Designing a nanobody against a DUF6396 domain-containing protein

Our target is a DUF6396 domain-containing protein, with this sequence: MATGYYLTAIYLERGVAGLQQDPELALRYYRKAADEGNPQAQAYVGGKLAPVDRAPDIARQMRRCAAEQGEGKAAVMLGVNLQGGGHYRRAIEAFQMGIAAGDESSASFLEHGFSGPEFTDELYYLAQQKDPERARRYEQIGDVLGRYSYASPTVLEINDIVPLPPAPLPEWDGKLKWLEEWEAQYPAASA

Here is the starting nanobody, numbered sequentially along its chain: QVQLVESGGGLVQAGGSLRLSCAASGSISSFNVLGWYRQAPGKQRELVAVIALRTLLIYADSVEGRSTISSDNAKNTVYLQLSSLKPEDTAVYYCNARNDRWRSGRPYSDYWGQGTQVTVSS

Co-folded model of the target and the binder:
Amino acid sequence: MATGYYLTAIYLERGVAGLQQDPELALRYYRKAADEGNPQAQAYVGGKLAPVDRAPDIARQMRRCAAEQGEGKAAVMLGVNLQGGGHYRRAIEAFQMGIAAGDESSASFLEHGFSGPEFTDELYYLAQQKDPERARRYEQIGDVLGRYSYASPTVLEINDIVPLPPAPLPEWDGKLKWLEEWEAQYPAASA
Amino acid sequence: QVQLVESGGGLVQAGGSLRLSCAASGSISSFNVLGWYRQAPGKQRELVAVIALRTLLIYADSVEGRSTISSDNAKNTVYLQLSSLKPEDTAVYYCNARNDRWRSGRPYSDYWGQGTQVTVSS
Repeated sequence: MATGYYLTAIYLERGVAGLQQDPELALRYYRKAADEGNPQAQAYVGGKLAPVDRAPDIARQMRRCAAEQGEGKAAVMLGVNLQGGGHYRRAIEAFQMGIAAGDESSASFLEHGFSGPEFTDELYYLAQQKDPERARRYEQIGDVLGRYSYASPTVLEINDIVPLPPAPLPEWDGKLKWLEEWEAQYPAASA
Repeated sequence: QVQLVESGGGLVQAGGSLRLSCAASGSISSFNVLGWYRQAPGKQRELVAVIALRTLLIYADSVEGRSTISSDNAKNTVYLQLSSLKPEDTAVYYCNARNDRWRSGRPYSDYWGQGTQVTVSS
């Protein structure tokens, strides 16, 4: 049901598979798929409802639902939206979900957010004290997510490595579970 | 060493549309953040629209739904399309290009244009 609505929405949006292009009807089918739990449809609907004169609260709910199902793009867009609205704690939580899902951009936002940006930095300010070790860990994680983006990496242990404030940073051996499993499969490629 | 030059500003009636252009003296494909900011008299500069990390489109809530940021790598130009203009959109609009040190290996850089005035009359 949700997959069928999602495919129909794509066909209507693009005007293919024997359907005339109909963006308004496509959005209705995207909403149907999103309501039934399709994470890609939830991310899409979140983007379309985000404007302040539409349904921004519903958009945030849709993006959160998609992010909780591993849709990293929805997570980073939720984080950006929350940051722009001054909801910095929730923005950080959204970016953290993005990292868990393997989203490189989310790691970049947290790296810069803990690097001590001025409150006038409209892109990176997250109301956090400068914390060079948190920033450095996010930079290292982001390097891996970017380098291996073709292989769909994840960092499901992110809260064990970089728990969000006020939790203190634990010691970390610098290893990522996904990367170790990847290198164990391809030991010559890791030289 | 990269220069950014904005154009396309001017006087526009409320409800109208405007397209701002930002011509770069070097390749824009090497920057990981391209954006437009604005500053109204007596107010802090605010983000309008940004292409972050090469692909992520970010819009301020006040312009989302009526603005589009895009780039043309062949022309080394960044565009901002604004429609349904309101008097509150009156400001100096600035183009920004940044190359953060994030994973690129390239030097840190943060370039700003001189700005172009947009005035929206009621």

Every structure and binding outcome that follows is computed, not measured.

The first candidate makes three mutations in the nanobody: Leu56Met and Leu57Met in CDR2, and Arg103Phe in CDR3. Leu56 rests on the target's Met77 and Phe109, Leu57 grazes Met77, and Arg103 forms a salt bridge with the target's Asp143. Seemingly, this variant's predicted affinity is far lower than that of the starting design, which remains our working design. No reliable pose emerges, and we cannot tell which mutation is responsible.

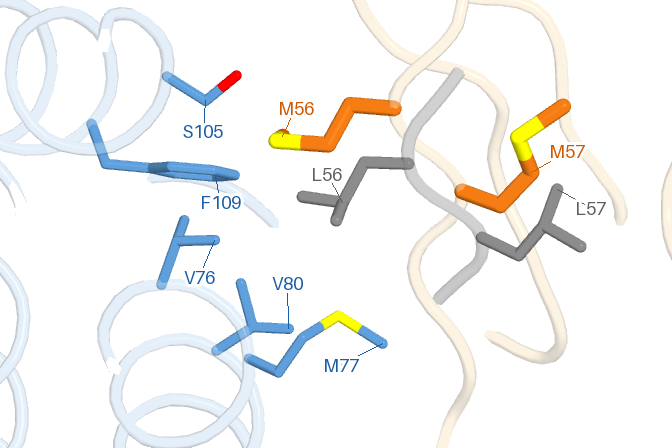
Leu56Met and Leu57Met near the target's Met77 and Phe109, with old side chains gray, new ones orange and target residues blue. The close-ups each come from a single predicted structure, whose polar contacts are dashed; the discussion ignores those that don't recur across predictions.

Now take Arg98Trp, in CDR3. The arginine pairs with the target's Asp121 and leans against its Tyr124. The mutation appears highly detrimental to predicted binding, and we set it aside. The complex has no trustworthy pose. Tryptophan is bulky and uncharged, so it may both crowd the site and leave the aspartate without a partner.

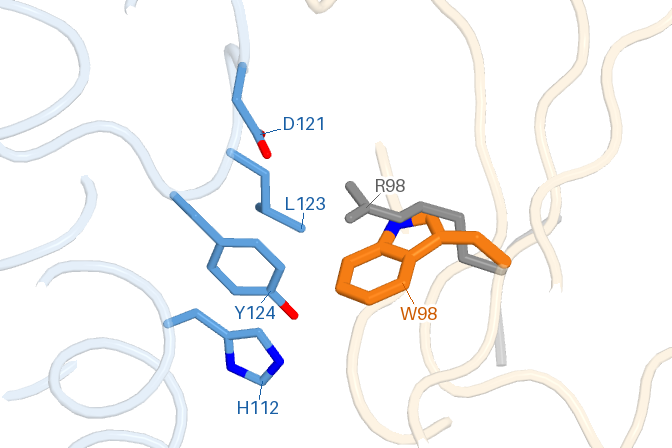
Arg98Trp, overlaid on the earlier pose, with the target's Asp121 and Tyr124.

Next come Arg98Pro, Asp100Tyr and Arg103Met, all in CDR3. The two arginines make the salt bridges we have just met, while Asp100 touches the target's His112 and hydrogen-bonds to its Tyr124. The modelled effect on binding is detrimental, so the working design stays. Again the placement is uncertain. Giving up both salt bridges is a plausible cause, and proline could also distort the loop.

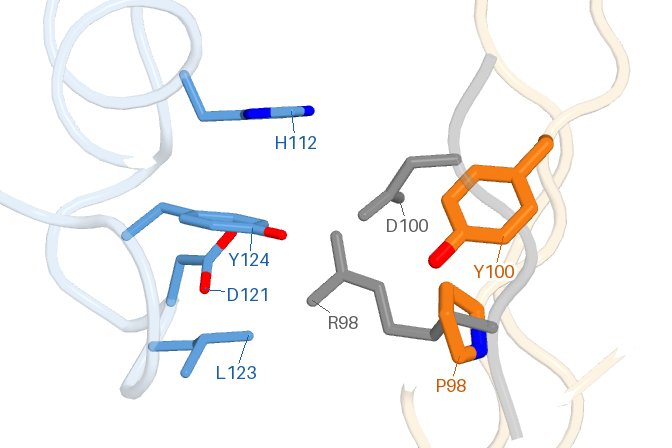
Asp100Tyr and Arg98Pro, overlaid on the earlier pose, near the target's His112, Asp121 and Tyr124.

Further along CDR3, Trp102Lys replaces a large aromatic ring that lies against the target's His112. For the complex, this is predicted to be a strongly affinity-enhancing change, and it becomes the working design. Yet the lysine only brushes the target's Glu111 and Glu139. Elsewhere, the nanobody's Arg101 gains a salt bridge to the target's Glu104, and its Asp100 a backbone hydrogen bond to His112. In the framework, Tyr37 and Arg45 let go of the target's Glu122, while Leu47 makes a backbone hydrogen bond to it. Perhaps removing the ring lets the whole nanobody settle differently.

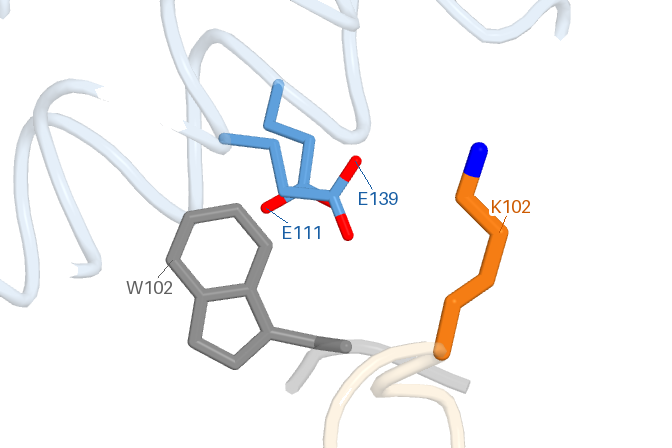
Trp102Lys beside the target's Glu111 and Glu139, with the old binder overlaid on the new pose.

From there we try Ile58Ala, Arg98Lys and Asp100Gly. Ile58, in CDR2, covers the target's Val80 and Phe109; Arg98 pairs with its Asp121; and Asp100 hydrogen-bonds to its His112 and Tyr124. Against the working design, the prediction is much weaker binding, so none is kept. There is no dependable pose to inspect. Alanine and glycine both strip away contacting atoms, which could explain the loss.

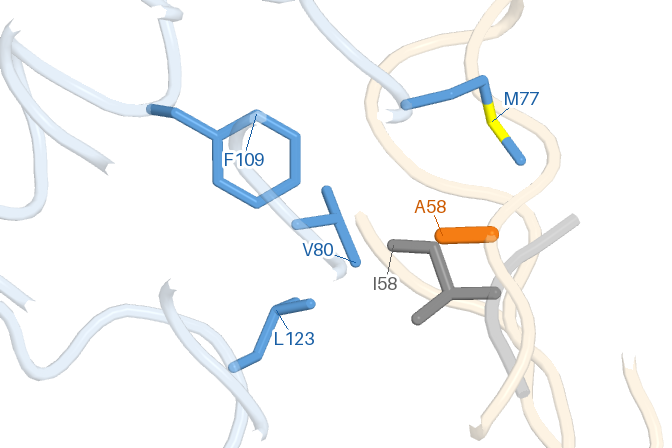
Ile58Ala with the target's Met77, Val80 and Phe109.

Let's move to CDR1 and Val33Asp, where the valine sits against the target's Leu123. The variant's computed affinity is higher than the working design's, and we carry it forward. The aspartate keeps the Leu123 contact and adds packing and a hydrogen bond with the target's Tyr124. The nanobody's Ala52, Leu53 and Arg98 also pick up contacts, though Arg101 and Arg103 lose their salt bridges to the target's Glu104. A carboxylate is a good partner for a tyrosine hydroxyl, which probably makes a charge worthwhile even beside a leucine.

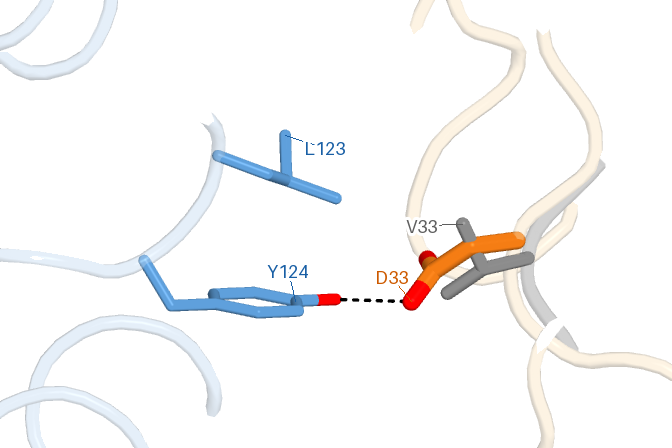
Val33Asp with the target's Leu123 and Tyr124.

Back in CDR2, consider Val50Arg, Ala52Thr and Ile58Leu. Val50 and Ala52 both touch the target's Leu123, and Ile58 lies on its Val80 and Phe109. Together they appear very damaging to predicted binding, and we drop them. No convincing pose is found. A long, charged arginine against Leu123 is a natural suspect, but the other two mutations also reshape nonpolar contacts.

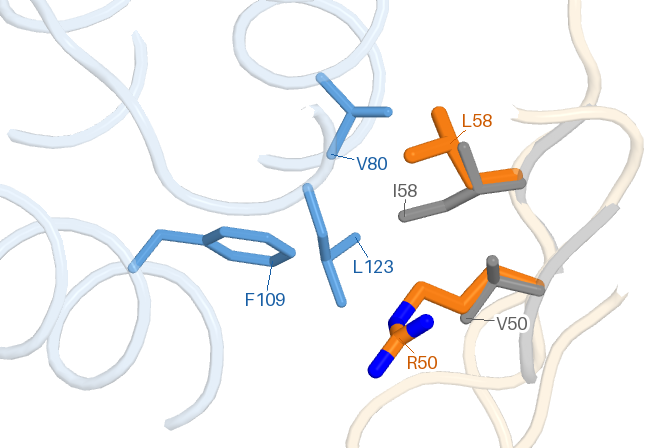
Ile58Leu and Val50Arg, overlaid on the earlier pose, with the target's Val80, Phe109 and Leu123.

The next candidate combines Leu56Ile, Lys102Ser and Arg103Ala. At this point Leu56 contacts the target's Phe109, Lys102 skims its Glu111 and Glu139, and Arg103 has no steady partner. The predicted effect on binding is favorable, and all three enter the working design. Ile56 now reaches the target's Val76 and Ser105 as well as Phe109. The nanobody's Ser102 and Ser104 both hydrogen-bond to Glu139, while its Ala103 makes a backbone hydrogen bond to Glu111 and nestles against the target's Ala135, Arg136 and Glu139. Shorter side chains may let CDR3 lie closer to this helical surface, although we cannot divide the credit among the mutations.

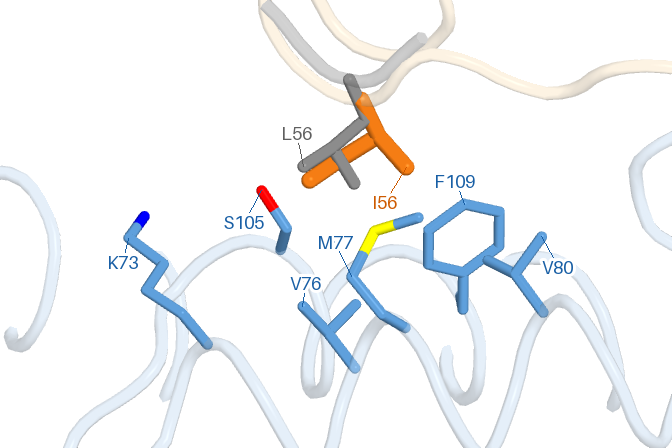
Leu56Ile among the target's Val76, Ser105 and Phe109.

What about Asp33Gly? This removes the side chain that touches the target's Leu123 and hydrogen-bonds to its Tyr124. In the model it is an affinity-reducing change, so the aspartate stays. Glycine hardly reaches Leu123, and over in CDR3, Ser102 loses its bond to the target's Glu139. The nanobody's Asn32 gains a backbone hydrogen bond to Tyr124, but apparently that does not compensate. Of the three residues seen at position 33, only aspartate offers both packing and a side-chain hydrogen bond.

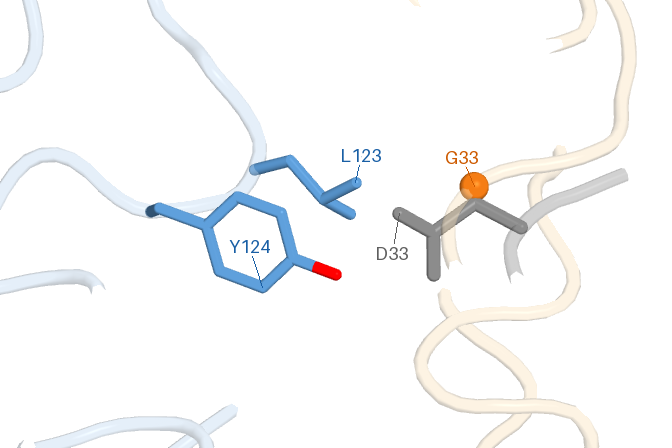
Asp33Gly with the target's Leu123 and Tyr124.

Now we take Arg98Lys by itself, at the salt bridge to the target's Asp121 and the contact with its Tyr124. Compared with the working design, predicted binding is about equivalent, and we retain arginine. Lysine makes only glancing contact with the target's Asp121, Leu123 and Tyr124. A flexible positive charge near the aspartate may be enough, even without a steady salt bridge. This also points toward Ile58Ala or Asp100Gly as the trouble in the earlier combination, though the background has since changed.

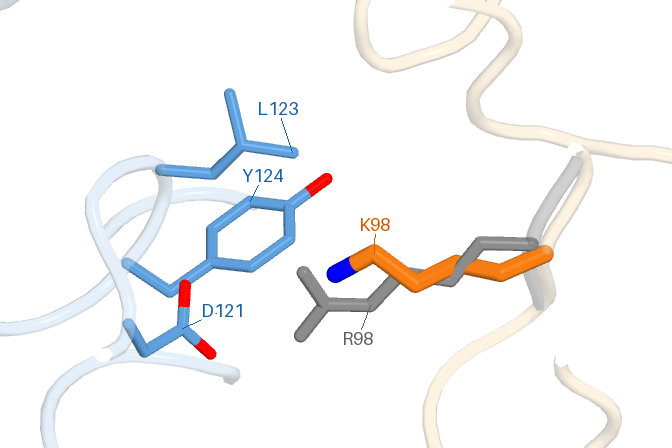
Arg98Lys with the target's Asp121, Leu123 and Tyr124.

Val50Asp puts a carboxylate in CDR2, where valine meets the target's Leu123. The variant's expected affinity is far below the working design's, so valine remains. The model cannot place the nanobody with confidence. Burying a charge against leucine is likely costly, which would fit the arginine combination too. Unlike the aspartate at position 33, this one may have no hydrogen-bond partner within reach.

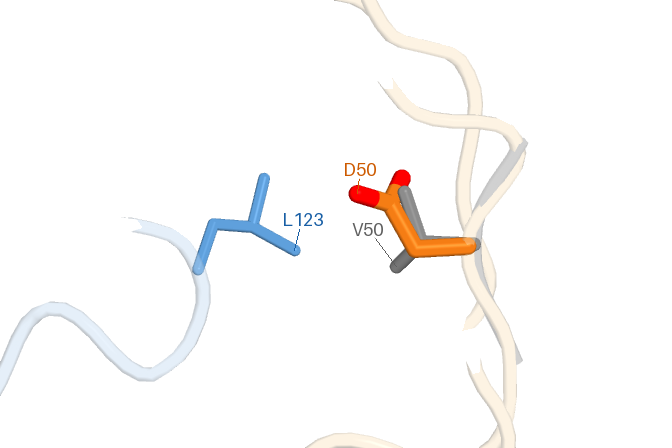
Val50Asp, overlaid on the earlier pose, beside the target's Leu123.

Leu57Ile changes the branching of a CDR2 residue that just grazes the target's Met77. It appears inconsequential for predicted binding, and we keep leucine. Isoleucine touches Met77 just as lightly, presumably because this position lies at the edge of the interface.

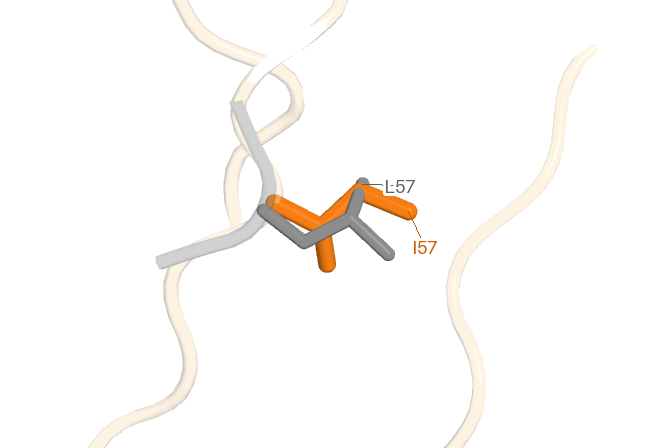
Leu57Ile, with no target residue near enough to be drawn.

With Arg98Leu we return to the arginine that engages the target's Asp121 and Tyr124. The computed effect on binding is severely detrimental, and the mutation is discarded. No credible pose results. Leucine is much smaller than tryptophan, so bulk alone seems an unlikely explanation for the two losses. What both lack, and what lysine preserves, is positive charge.

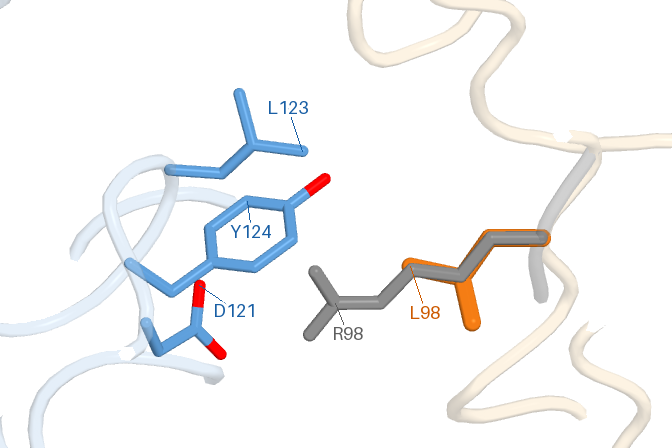
Arg98Leu, overlaid on the earlier pose, near the target's Asp121 and Tyr124.

Two residues along is Asp100Tyr, this time alone. In the working design, Asp100 touches the target's Tyr124 and sits close to the like charge of its Asp121. The model makes this an affinity-neutral change, so it is not adopted. Tyrosine removes that pairing of negative charges and spreads across the target's His112, Pro117 and Tyr124. We might have expected a gain, and the contacts do not explain why none appears.

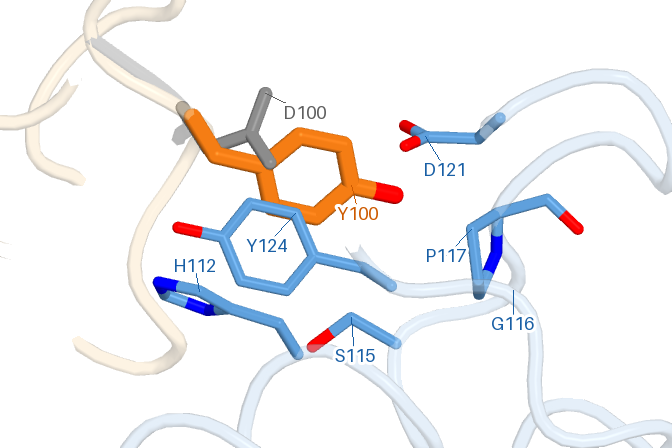
Asp100Tyr with the target's His112, Pro117, Asp121 and Tyr124.

Leu57Phe places an aromatic ring where leucine lightly touches the target's Met77. Against the working design, modelled binding is essentially equivalent, and leucine stays again. Even this larger side chain only skims Met77, which suggests that it has little target surface to work with.

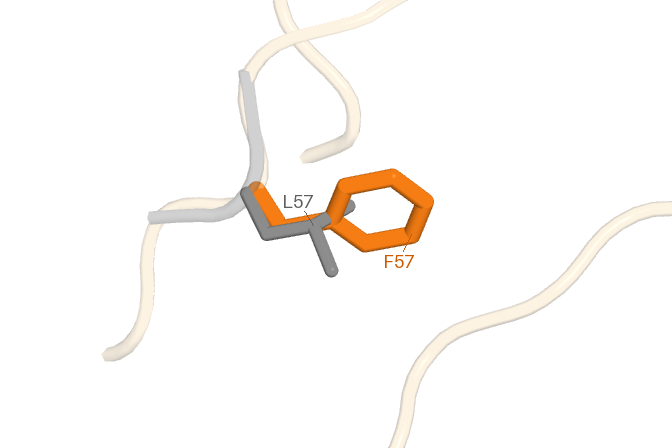
Leu57Phe, with no target residue within drawing range.

Now consider Leu53Val, Ile56Val and Arg98Leu together. Leu53, in CDR2, contacts the target's Ser105, Ser108, Phe109 and Tyr124. Ile56 covers its Val76, Ser105 and Phe109, and Arg98 pairs with its Asp121. Predicted affinity is far lower, and the working design is unchanged. The pose is again unreliable. The shorter valines might loosen the packing, but Arg98Leu causes a large loss by itself, so we learn little about them.

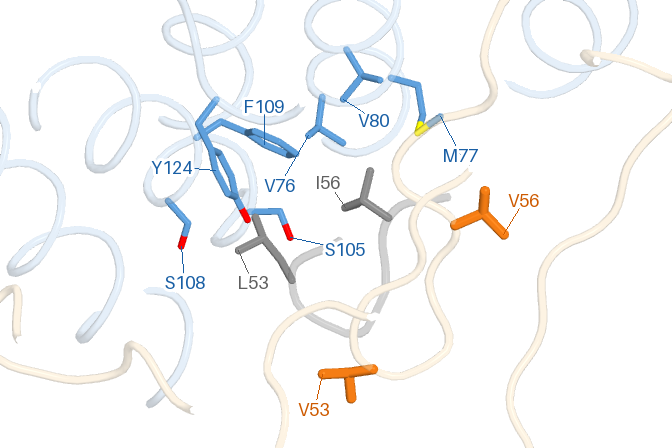
Leu53Val and Ile56Val, overlaid on the earlier pose, near the target's Val76, Ser105, Ser108, Phe109 and Tyr124.

Ser104Thr adds a methyl group to a CDR3 serine that hydrogen-bonds to the target's Glu139 through both backbone and side chain. It appears to make little difference to predicted binding, and we stay with serine. Threonine keeps both bonds and packs against Glu139, while the neighboring Ala103 loses its own contact with that glutamate. The hydroxyl and backbone, which both residues share, are probably what matters.

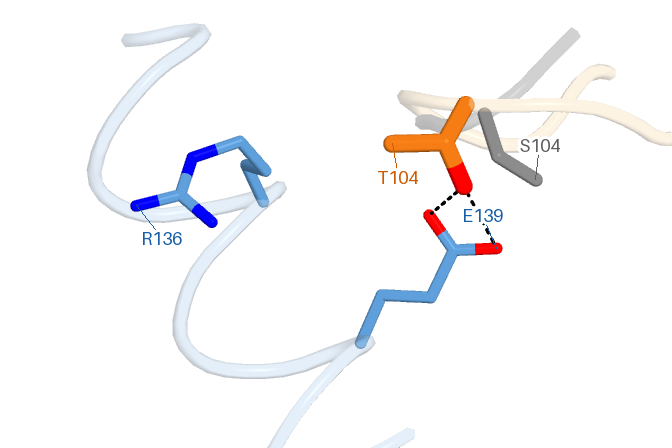
Ser104Thr with the target's Arg136 and Glu139.

The best design overall therefore carries Val33Asp, Leu56Ile, Trp102Ser and Arg103Ala, with position 102 having passed through lysine. It has a confidently modelled interface and is predicted to bind far better than the starting nanobody.

Here is its sequence: QVQLVESGGGLVQAGGSLRLSCAASGSISSFNDLGWYRQAPGKQRELVAVIALRTILIYADSVEGRSTISSDNAKNTVYLQLSSLKPEDTAVYYCNARNDRSASGRPYSDYWGQGTQVTVSS

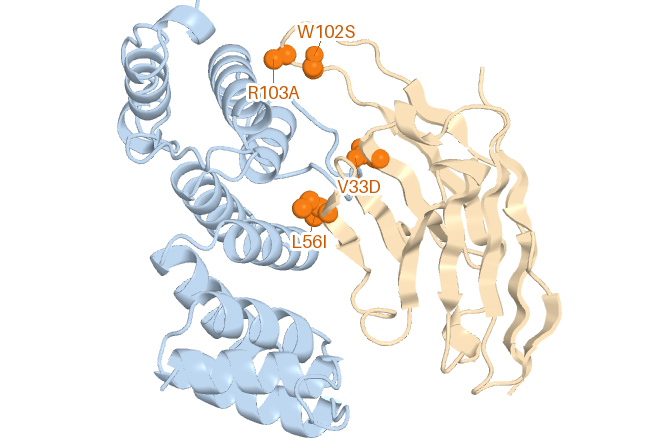
The final complex, with the target pale blue, the nanobody pale orange and the changed side chains as orange spheres.

So what does this target want? Along its loop from Asp121 to Tyr124, the predictions favor a positive charge at nanobody position 98, either arginine or lysine, an aspartate at 33 to hydrogen-bond with Tyr124, and a nonpolar valine at 50 against Leu123. Framework Leu47 holds on to the target's Glu122.

On the helical surface around the target's Val76, Val80 and Phe109, the favored design uses the aliphatic side chains of Leu53, Ile56 and Ile58, though none was tested alone. Near the target's Glu111 and Glu139, the predictions favor a compact CDR3, with serine at 102, alanine at 103 and serine or threonine at 104. Position 57 tolerates several hydrophobic residues, and position 100 takes aspartate or tyrosine about equally well.

What the predictions advise us to avoid is a hydrophobic replacement at 98, a charge at 50, glycine at 33 and a bulky tryptophan at 102.